Engineer: A histidine sits among the hydrophobic side chains of a helical patch on our target, the DUF6884 domain-containing protein from Thermoactinomyces. The binder is a nanobody, numbered sequentially along its chain.

Target: MKIAFVSCSKMKREIRCPACEMFTSALFRKAFSYCKDHYDQVYILSAHYGLLHEKQMIAPFDRAMRQLSASQRRDWAVRVHIQLLDQLRKQSIAWEEIELVAFYAGEDYRTFLIELFPETIPVVVPLAGLPIGKQLRFFKEQGY

Starting nanobody: EVQLVESGGGLVQAGGSLRLSCVASGITISKRLLAWYRQPPGNERDWVATIYFDAIYYADSVKGRFTVSRDNAKNTLYLQMNSLEPEDTATYYCWDFKKEIWGQGTLVTVSS

Predicted complex (target, then binder):
């Protein structure tokens, strides 16, 4: 099974809604839609909520990962890791069934979280090093 | 080679306390994502607590009763268990997420 992580955006709705509908930037929308078609599970990364399932009802928030210290980012990454293990347990998915994890998320979100995966699970950052414009081009060329 | 060796288990009366130790070799415990798990008789392993640097998280069932700590000089992870109940009876394991290594386990039996 393949899992994708997509970071949230600053641009968001002003009302409580499902997590996948909360974030309105073009980059988020394209990345989320792309990952829904290419991965078995897709999660949203939020500085405030940690790990979000796409249908989870959330209120808007104004916290950003850039506001967190290194210690706070490590704590956040452990929170996300525990939330992921809980999600897999609830679905009766064994940790050994994970073939790949992919990050469509900035360094602020992924740096410490990547460290928490076992060596046996490949971790990829498909759009690493690309500026936003080139990331948007990638998705557009894939039909998104 | 990574090895984890648990100790400190035994028989204790309900309401009592125990401290478990997990001595690590082949890793530096202060920089590692480690966890305590437990396996009640006839059941699957349950998560107890996770530690990574200063971040420590506990399962709801043990919050306020169990405390994780480290001694970096001894490369040892601890689980202080207070207010023990019969439901805490299990074999306790430490776990290294990165290498996917379990210790051999230490049995804790809490009697009524």
């Amino acid at each position: 099974m393949k899992i994708a992580f997509v970071s949230c955006s600053k641009m968001k709705r002003e009302i409580r809604c499902p997590a996948c509908e909360m974030f309105t930037s073009a980059l988020f929308r394209k990345a989320f839609s792309y990952c829904k078609d290419h991965y078995d599970q897709v999660y949203i990364l939020s500085a405030h909520y940690g790990l979000l399932h796409e249908k989870q009802m959330i209120a808007p928030f104004d916290r950003a990962m850039r506001q967190l210290s290194a210690s706070q980012r490590r704590d956040w990454a452990v929170r996300v890791h525990i939330q992921l293990l809980d999600q897999l347990r609830k679905q009766s998915i064994a940790w050994e069934e994970i073939e790949l994890v992919a990050f469509y998320a900035g360094e602020d979100y992924r740096t410490f979280l990547i460290e928490l995966f076992p060596e046996t699970i490949p971790v990829v950052v498909p759009l690493a090093g690309l500026p936003i414009g080139k990331q948007l081009r990638f998705f557009k060329e894939q039909g998104y | 080679e990574v090895q984890l060796v648990e100790s400190g288990g035994g028989l204790v009366q309900a309401g009592g306390s125990l401290r478990l130790s997990c001595v690590a070799s082949g890793i530096t415990i202060s920089k590692r994502l480690l966890a305590w798990y437990r396996q009640p008789p006839g059941n699957e392993r349950d998560w107890v607590a996770t530690i990574y640097f200063d971040a420590i998280y506990y399962a709801d069932s043990v919050k306020g009763r169990f405390t994780v700590s480290r001694d970096n000089a001894k490369n040892t992870l601890y689980l202080q268990m207070n207010s023990l109940e019969p439901e805490d009876t299990a074999t306790y394991y430490c776990w290294d997420f990165k290498k996917e290594i379990w210790g051999q386990g230490t049995l804790v039996t809490v009697s009524s």

How do they meet?

Analyst: The binder's CDR2 lies along the target helix carrying Arg74, Val78 and that histidine, His81, while CDR3 follows the target loop around Glu119. Every structure and binding effect here, however plausible, is computed rather than measured. Each variant is compared with the template, the best design so far.

Engineer: What does Thr50→Ile/Lys98→Trp/Lys99→Thr do?

Analyst: It is expected to be a much weaker binder, with no reliable docking. In the template's CDR3, Lys98 hydrogen-bonds to the target's backbone and Lys99 forms a salt bridge with target Glu119. Removing both positive charges beside this acidic stretch may hurt, though CDR2's Thr50 changes too.

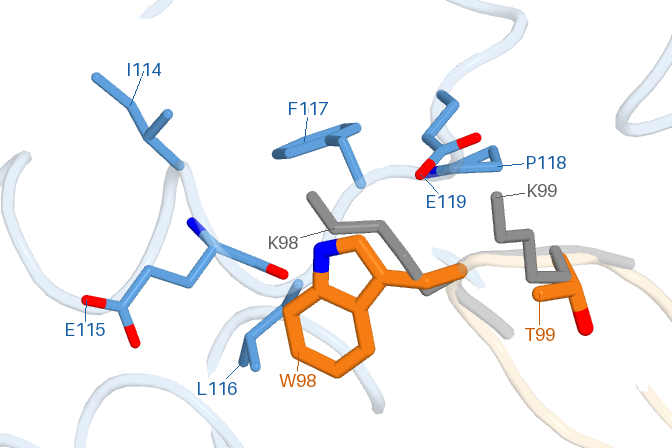
Lys98→Trp/Lys99→Thr overlaid near target Glu115 and Glu119, with old side chains gray, new ones orange and target residues blue. These views use one predicted model apiece and draw its polar contacts as dashes; the discussion ignores those that don't recur across predictions.

Engineer: And Thr50→Val/Tyr52→Asn/Lys98→Arg?

Analyst: A much weaker binder is expected, again without a dependable pose. Arginine preserves the charge, but asparagine cannot match CDR2's Tyr52, which spans target Arg74, Val78 and Leu116 and hydrogen-bonds to Glu115. That loss is a plausible cause.

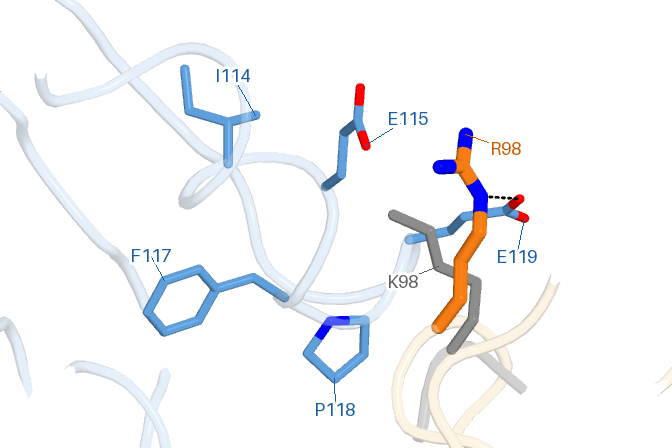
Lys98→Arg beside target Glu115, Phe117 and Glu119.

Engineer: What about Phe53→Trp/Phe97→Ile, in CDR2 and CDR3?

Analyst: This is expected to be a much stronger binder and becomes the template. Trp53 rests against target Arg74, as phenylalanine did. Ile97 keeps target His81 and trades Leu85 for Trp95, Phe117 and Pro118, suggesting that a branched side chain fits this hydrophobic patch. The binder's Asp54 also gains a hydrogen bond to target Ser71 and a salt bridge with Arg74. Neither edit can take sole credit.

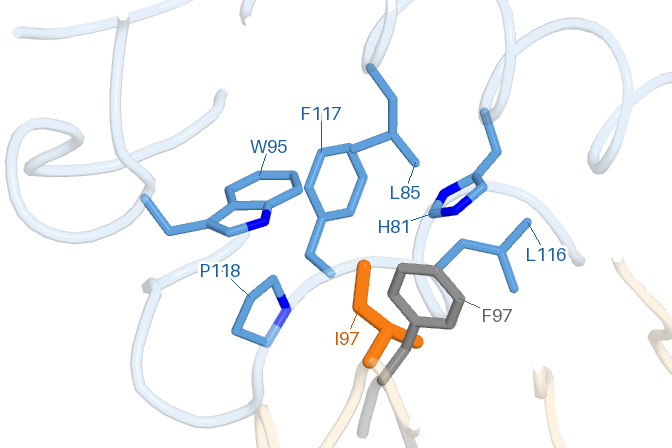
Phe97→Ile among target His81, Leu85, Trp95, Phe117 and Pro118.

Engineer: How does Leu33→Glu/Tyr52→Gln/Tyr57→Ser fare?

Analyst: We should expect a much weaker binder, and no convincing complex emerges. Both CDR2 rings covering target Val78 disappear, while a charge replaces the CDR1 leucine against target His81 and Leu116. Together they probably strip away too much nonpolar surface.

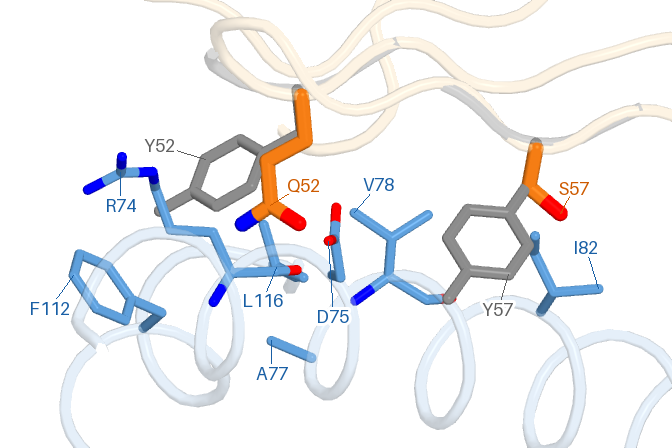
Tyr57→Ser and Tyr52→Gln overlaid near target Asp75, Val78 and Leu116.

Engineer: And Glu100→Asn, in CDR3?

Analyst: It is expected to be a weaker binder. Asparagine replaces a like-charge encounter with target Glu96 by a hydrogen bond and still touches Pro118, which looks favorable. However, the binder's Leu33, Tyr52 and Trp53 lose contact with target His81, Phe112 and Arg74, respectively, perhaps outweighing the gains.

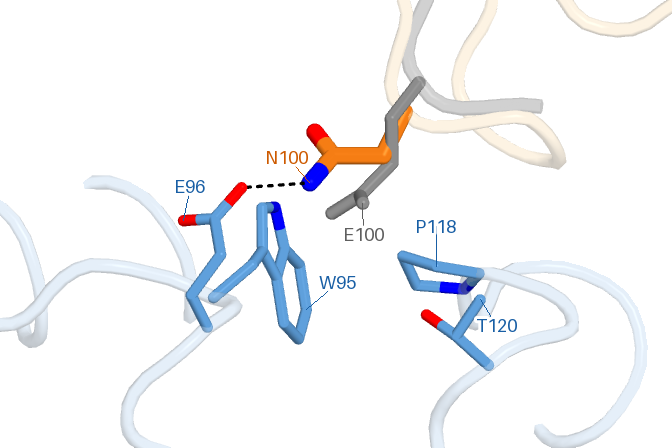
Glu100→Asn near target Glu96 and Pro118.

Engineer: What happens with Tyr57→Lys?

Analyst: The expectation is a stronger binder, so this becomes the template. Tyrosine hydrogen-bonded to the backbone of target Asp75, whereas lysine forms a salt bridge with its side chain. The long hydrocarbon stem retains contact with target Val78, Arg79 and Ile82, apparently adding charge pairing without sacrificing packing.

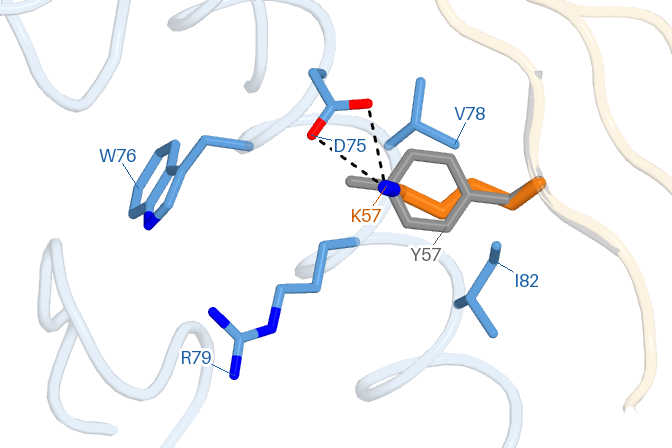
Tyr57→Lys beside target Asp75, Val78, Arg79 and Ile82.

Engineer: What about Tyr52→Asn/Asp54→Ser/Ile97→Gly?

Analyst: That is expected to be a much weaker binder. It docks differently: Asn52 bonds to the backbone of target Ile121, Ser54 grazes Glu119 and Thr120, and Gly97 has no lasting partner. Losing the ring, the salt bridge to target Arg74 and the isoleucine's packing probably dislodges it.

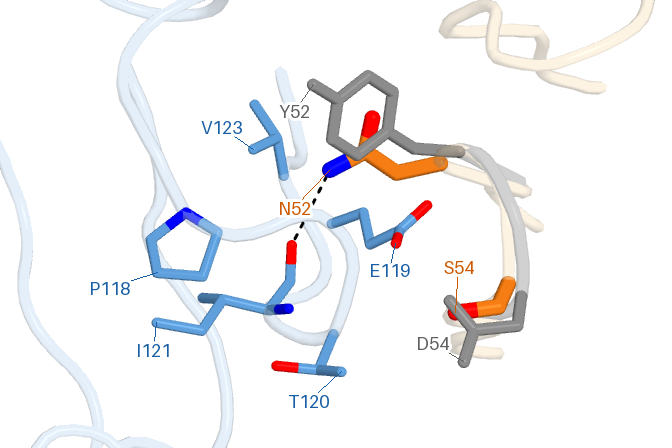
Tyr52→Asn/Asp54→Ser near target Glu119, Thr120 and Ile121, with the old binder superimposed.

Engineer: And Leu33→Gln/Asp54→Glu/Lys99→Asn?

Analyst: The prediction is a much weaker binder with no settled placement. Asn99 cannot form lysine's salt bridge with target Glu119, Glu54 may be too long for target Ser71 and Arg74, and Gln33 brings polarity beside target Leu116. Their contributions cannot be separated.

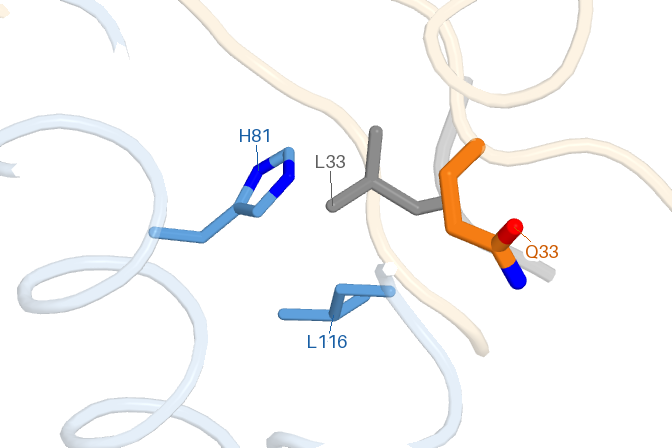
Leu33→Gln near target His81 and Leu116.

Engineer: How does Ile56→Thr/Lys98→Arg compare?

Analyst: A weaker binder is expected. Position 56, in CDR2, has no persistent target contact either way. Arg98 gains a salt bridge with target Glu119 but loses lysine's packing and backbone hydrogen bond at Glu115. That may be a poor trade, though Thr56 could also alter its own loop.

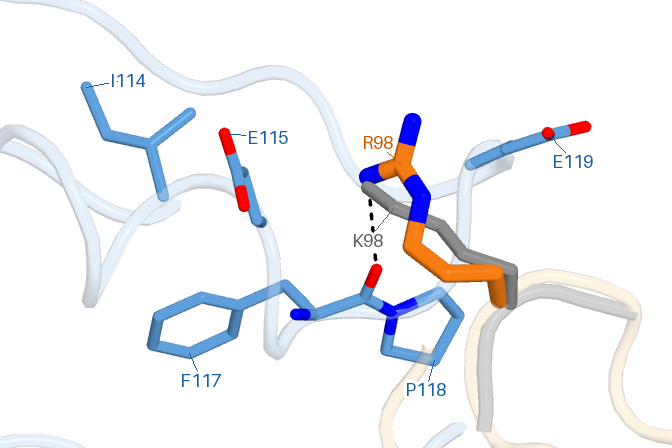
Lys98→Arg near target Glu115, Phe117 and Glu119.

Engineer: What does Thr50→Ile/Tyr52→Arg/Ile97→Leu give?

Analyst: It is expected to be a much weaker binder. Ile50 leaves target Val78. Arg52 hydrogen-bonds to target His81 but abandons Arg74, Phe112 and Glu115, while Leu97 loses target His81, Trp95 and Phe117. The binder's Asp54 loses its partners too, suggesting that these shapes seat the loops poorly.

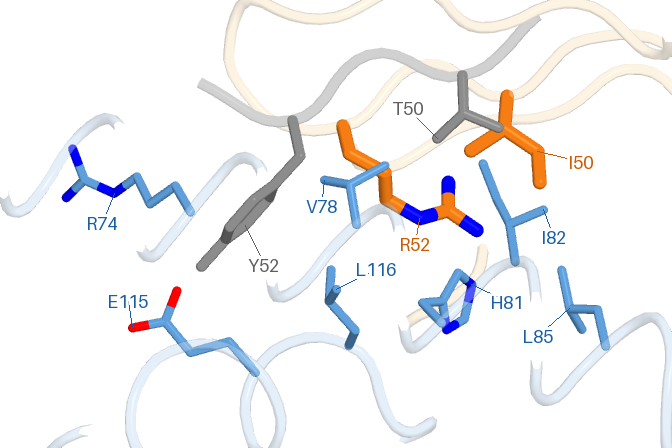
Tyr52→Arg and Thr50→Ile near target Val78, His81 and Glu115.

Engineer: And Leu33→Gly/Ala55→Thr/Glu100→Asn?

Analyst: This one is expected to be a stronger binder, and all its edits enter the template. Gly33 gives up target His81 and only brushes Leu116, Thr55 keeps alanine's contacts with target Asp75 and Val78, and Asn100 hydrogen-bonds to target Glu96. The binder's Trp95 now meets the target's Trp95, and Ile97 shifts toward target Leu116. Since Glu100→Asn alone was unfavorable earlier, any benefit from it probably depends on context. Removing leucine might allow repacking, but that edit is not isolated.

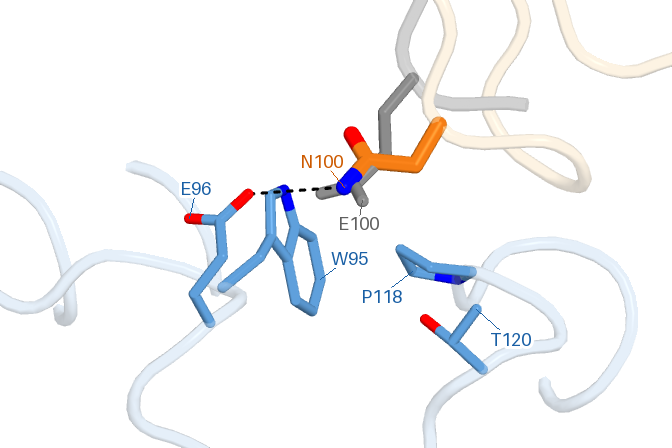
Glu100→Asn beside target Trp95, Glu96 and Pro118.

Engineer: What about Thr55→Ile/Lys98→Ala/Lys99→His?

Analyst: Expect a much weaker binder, according to the prediction. The pose changes, carrying Ile55 from target Asp75 and Val78 to Leu85. Neither replacement for the lysines holds the target, so losing their grip around Glu119 may release CDR3.

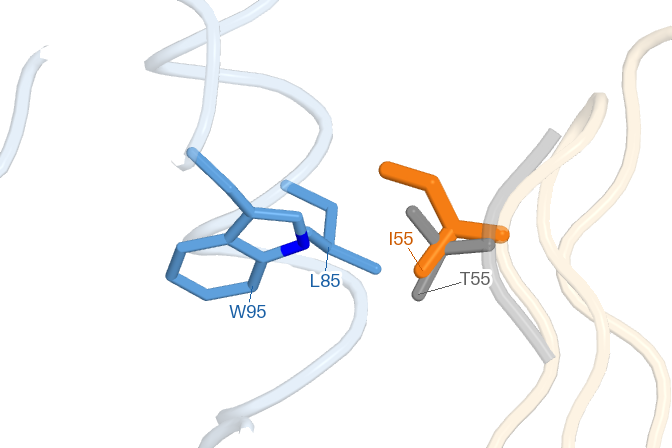
Thr55→Ile near target Leu85 and Trp95, with the old binder superimposed.

Engineer: And Trp53→Gln/Asp54→Met/Thr55→Tyr?

Analyst: It too is expected to be a much weaker binder, with no trustworthy pose. Target Arg74 loses both an aromatic neighbor and an acidic partner, and tyrosine may be too bulky where threonine met target Asp75 and Val78.

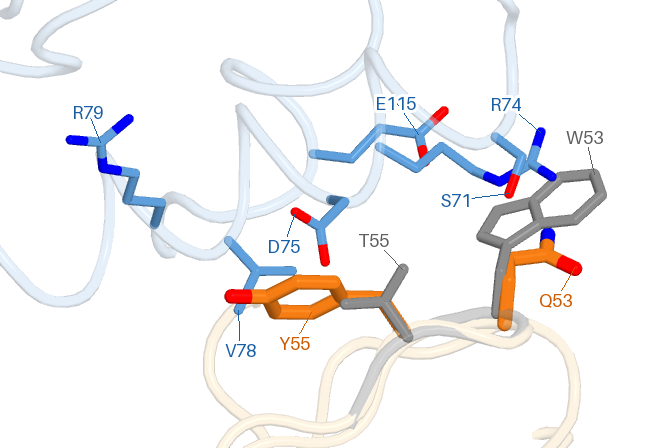
Thr55→Tyr and Trp53→Gln overlaid near target Arg74, Asp75 and Val78.

Engineer: How about Tyr52→Asn/Ile97→Val?

Analyst: A much weaker binder is the expected result, and its docking is unresolved. Valine shortens the side chain touching target His81, Leu116 and Phe117. Asparagine is probably the larger disruption, being too short to span target Arg74 to Leu116 as tyrosine does.

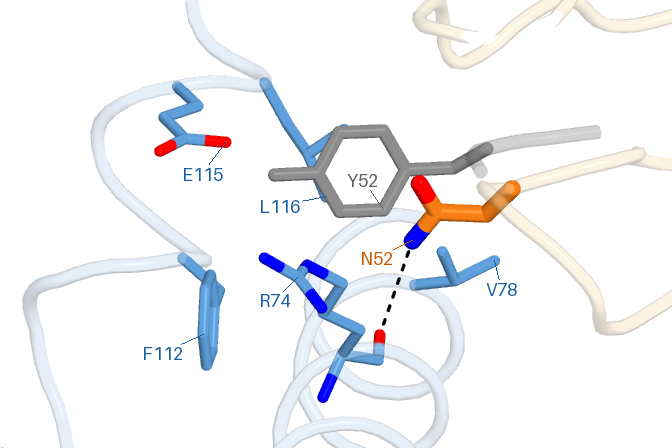
Tyr52→Asn among target Arg74, Val78, Phe112, Glu115 and Leu116.

Engineer: What does Thr50→Asn do?

Analyst: Alone, it is expected to make a much weaker binder. Threonine sits against target Val78, whereas asparagine merely skims His81 and Ile82. The binder's Tyr52 also loses target Arg74, Phe112 and its hydrogen bond to Glu115. Threonine may therefore help position that ring.

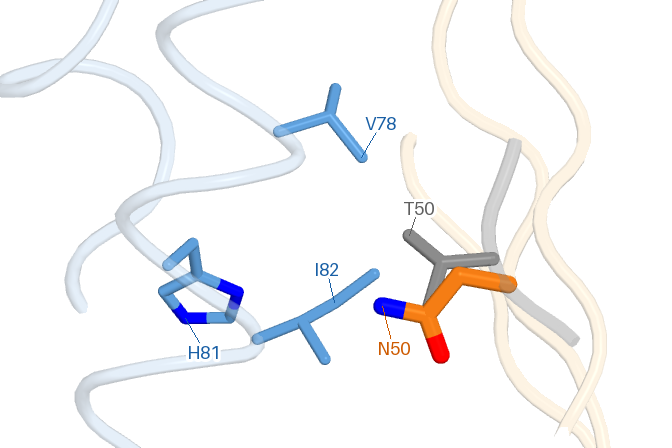
Thr50→Asn near target Val78, His81 and Ile82.

Engineer: And Tyr52→Arg/Lys57→Glu?

Analyst: That is expected to be a weaker binder. Arg52 forms a salt bridge with target Glu115 but loses the ring's contacts with Arg74, Val78 and Phe112. Glu57 forfeits the salt bridge to target Asp75. The new charge pair apparently cannot repay those losses.

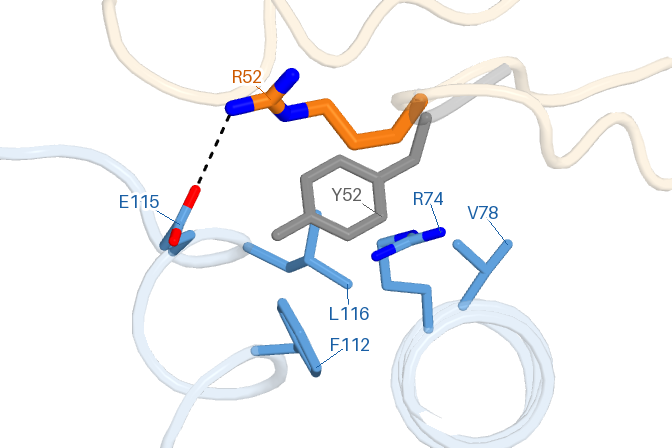
Tyr52→Arg near target Phe112, Glu115 and Leu116.

Engineer: Which design is best overall?

Analyst: The template carrying Leu33→Gly/Phe53→Trp/Ala55→Thr/Tyr57→Lys/Phe97→Ile/Glu100→Asn. It is expected to be a much stronger binder than the start, with a confidently modelled interface.

Final nanobody: EVQLVESGGGLVQAGGSLRLSCVASGITISKRGLAWYRQPPGNERDWVATIYWDTIKYADSVKGRFTVSRDNAKNTLYLQMNSLEPEDTATYYCWDIKKNIWGQGTLVTVSS

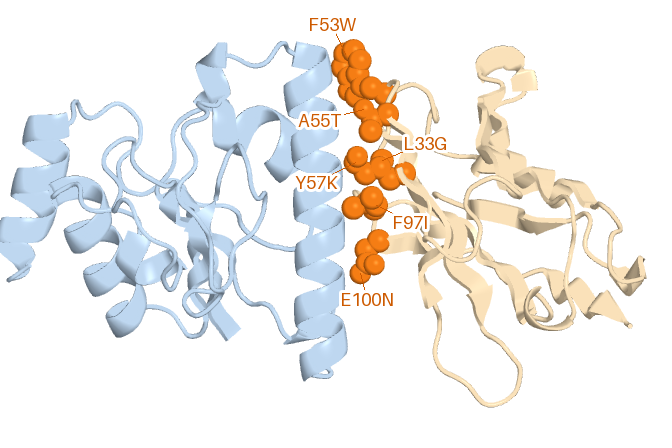
The final complex, with the target pale blue, the binder pale orange and side chains differing from the start as orange spheres.

Engineer: So what does this target want?

Analyst: The predictions favor a hydrophobic center with matched charges around it. On the binder, that means tyrosine at 52 across target Val78, Phe112 and Leu116, supported by threonine at 50, and isoleucine at 97 against target His81 and Phe117. The binder's tryptophans at 47 and 95 cover target Ile82 and Leu85, although neither was varied.

At the edges, they favor the binder's aromatic Trp53 and acidic Asp54 beside target Arg74, Lys57 facing target Asp75, and Lys98 and Lys99 along target Glu119. The binder's Gly33, Thr55 and Asn100 are supported as a set.

They argue against asparagine at 50 and against combinations that replace Tyr52 or remove the CDR3 lysines. A new hydrogen bond or salt bridge is no guarantee of stronger predicted binding when packing is lost elsewhere.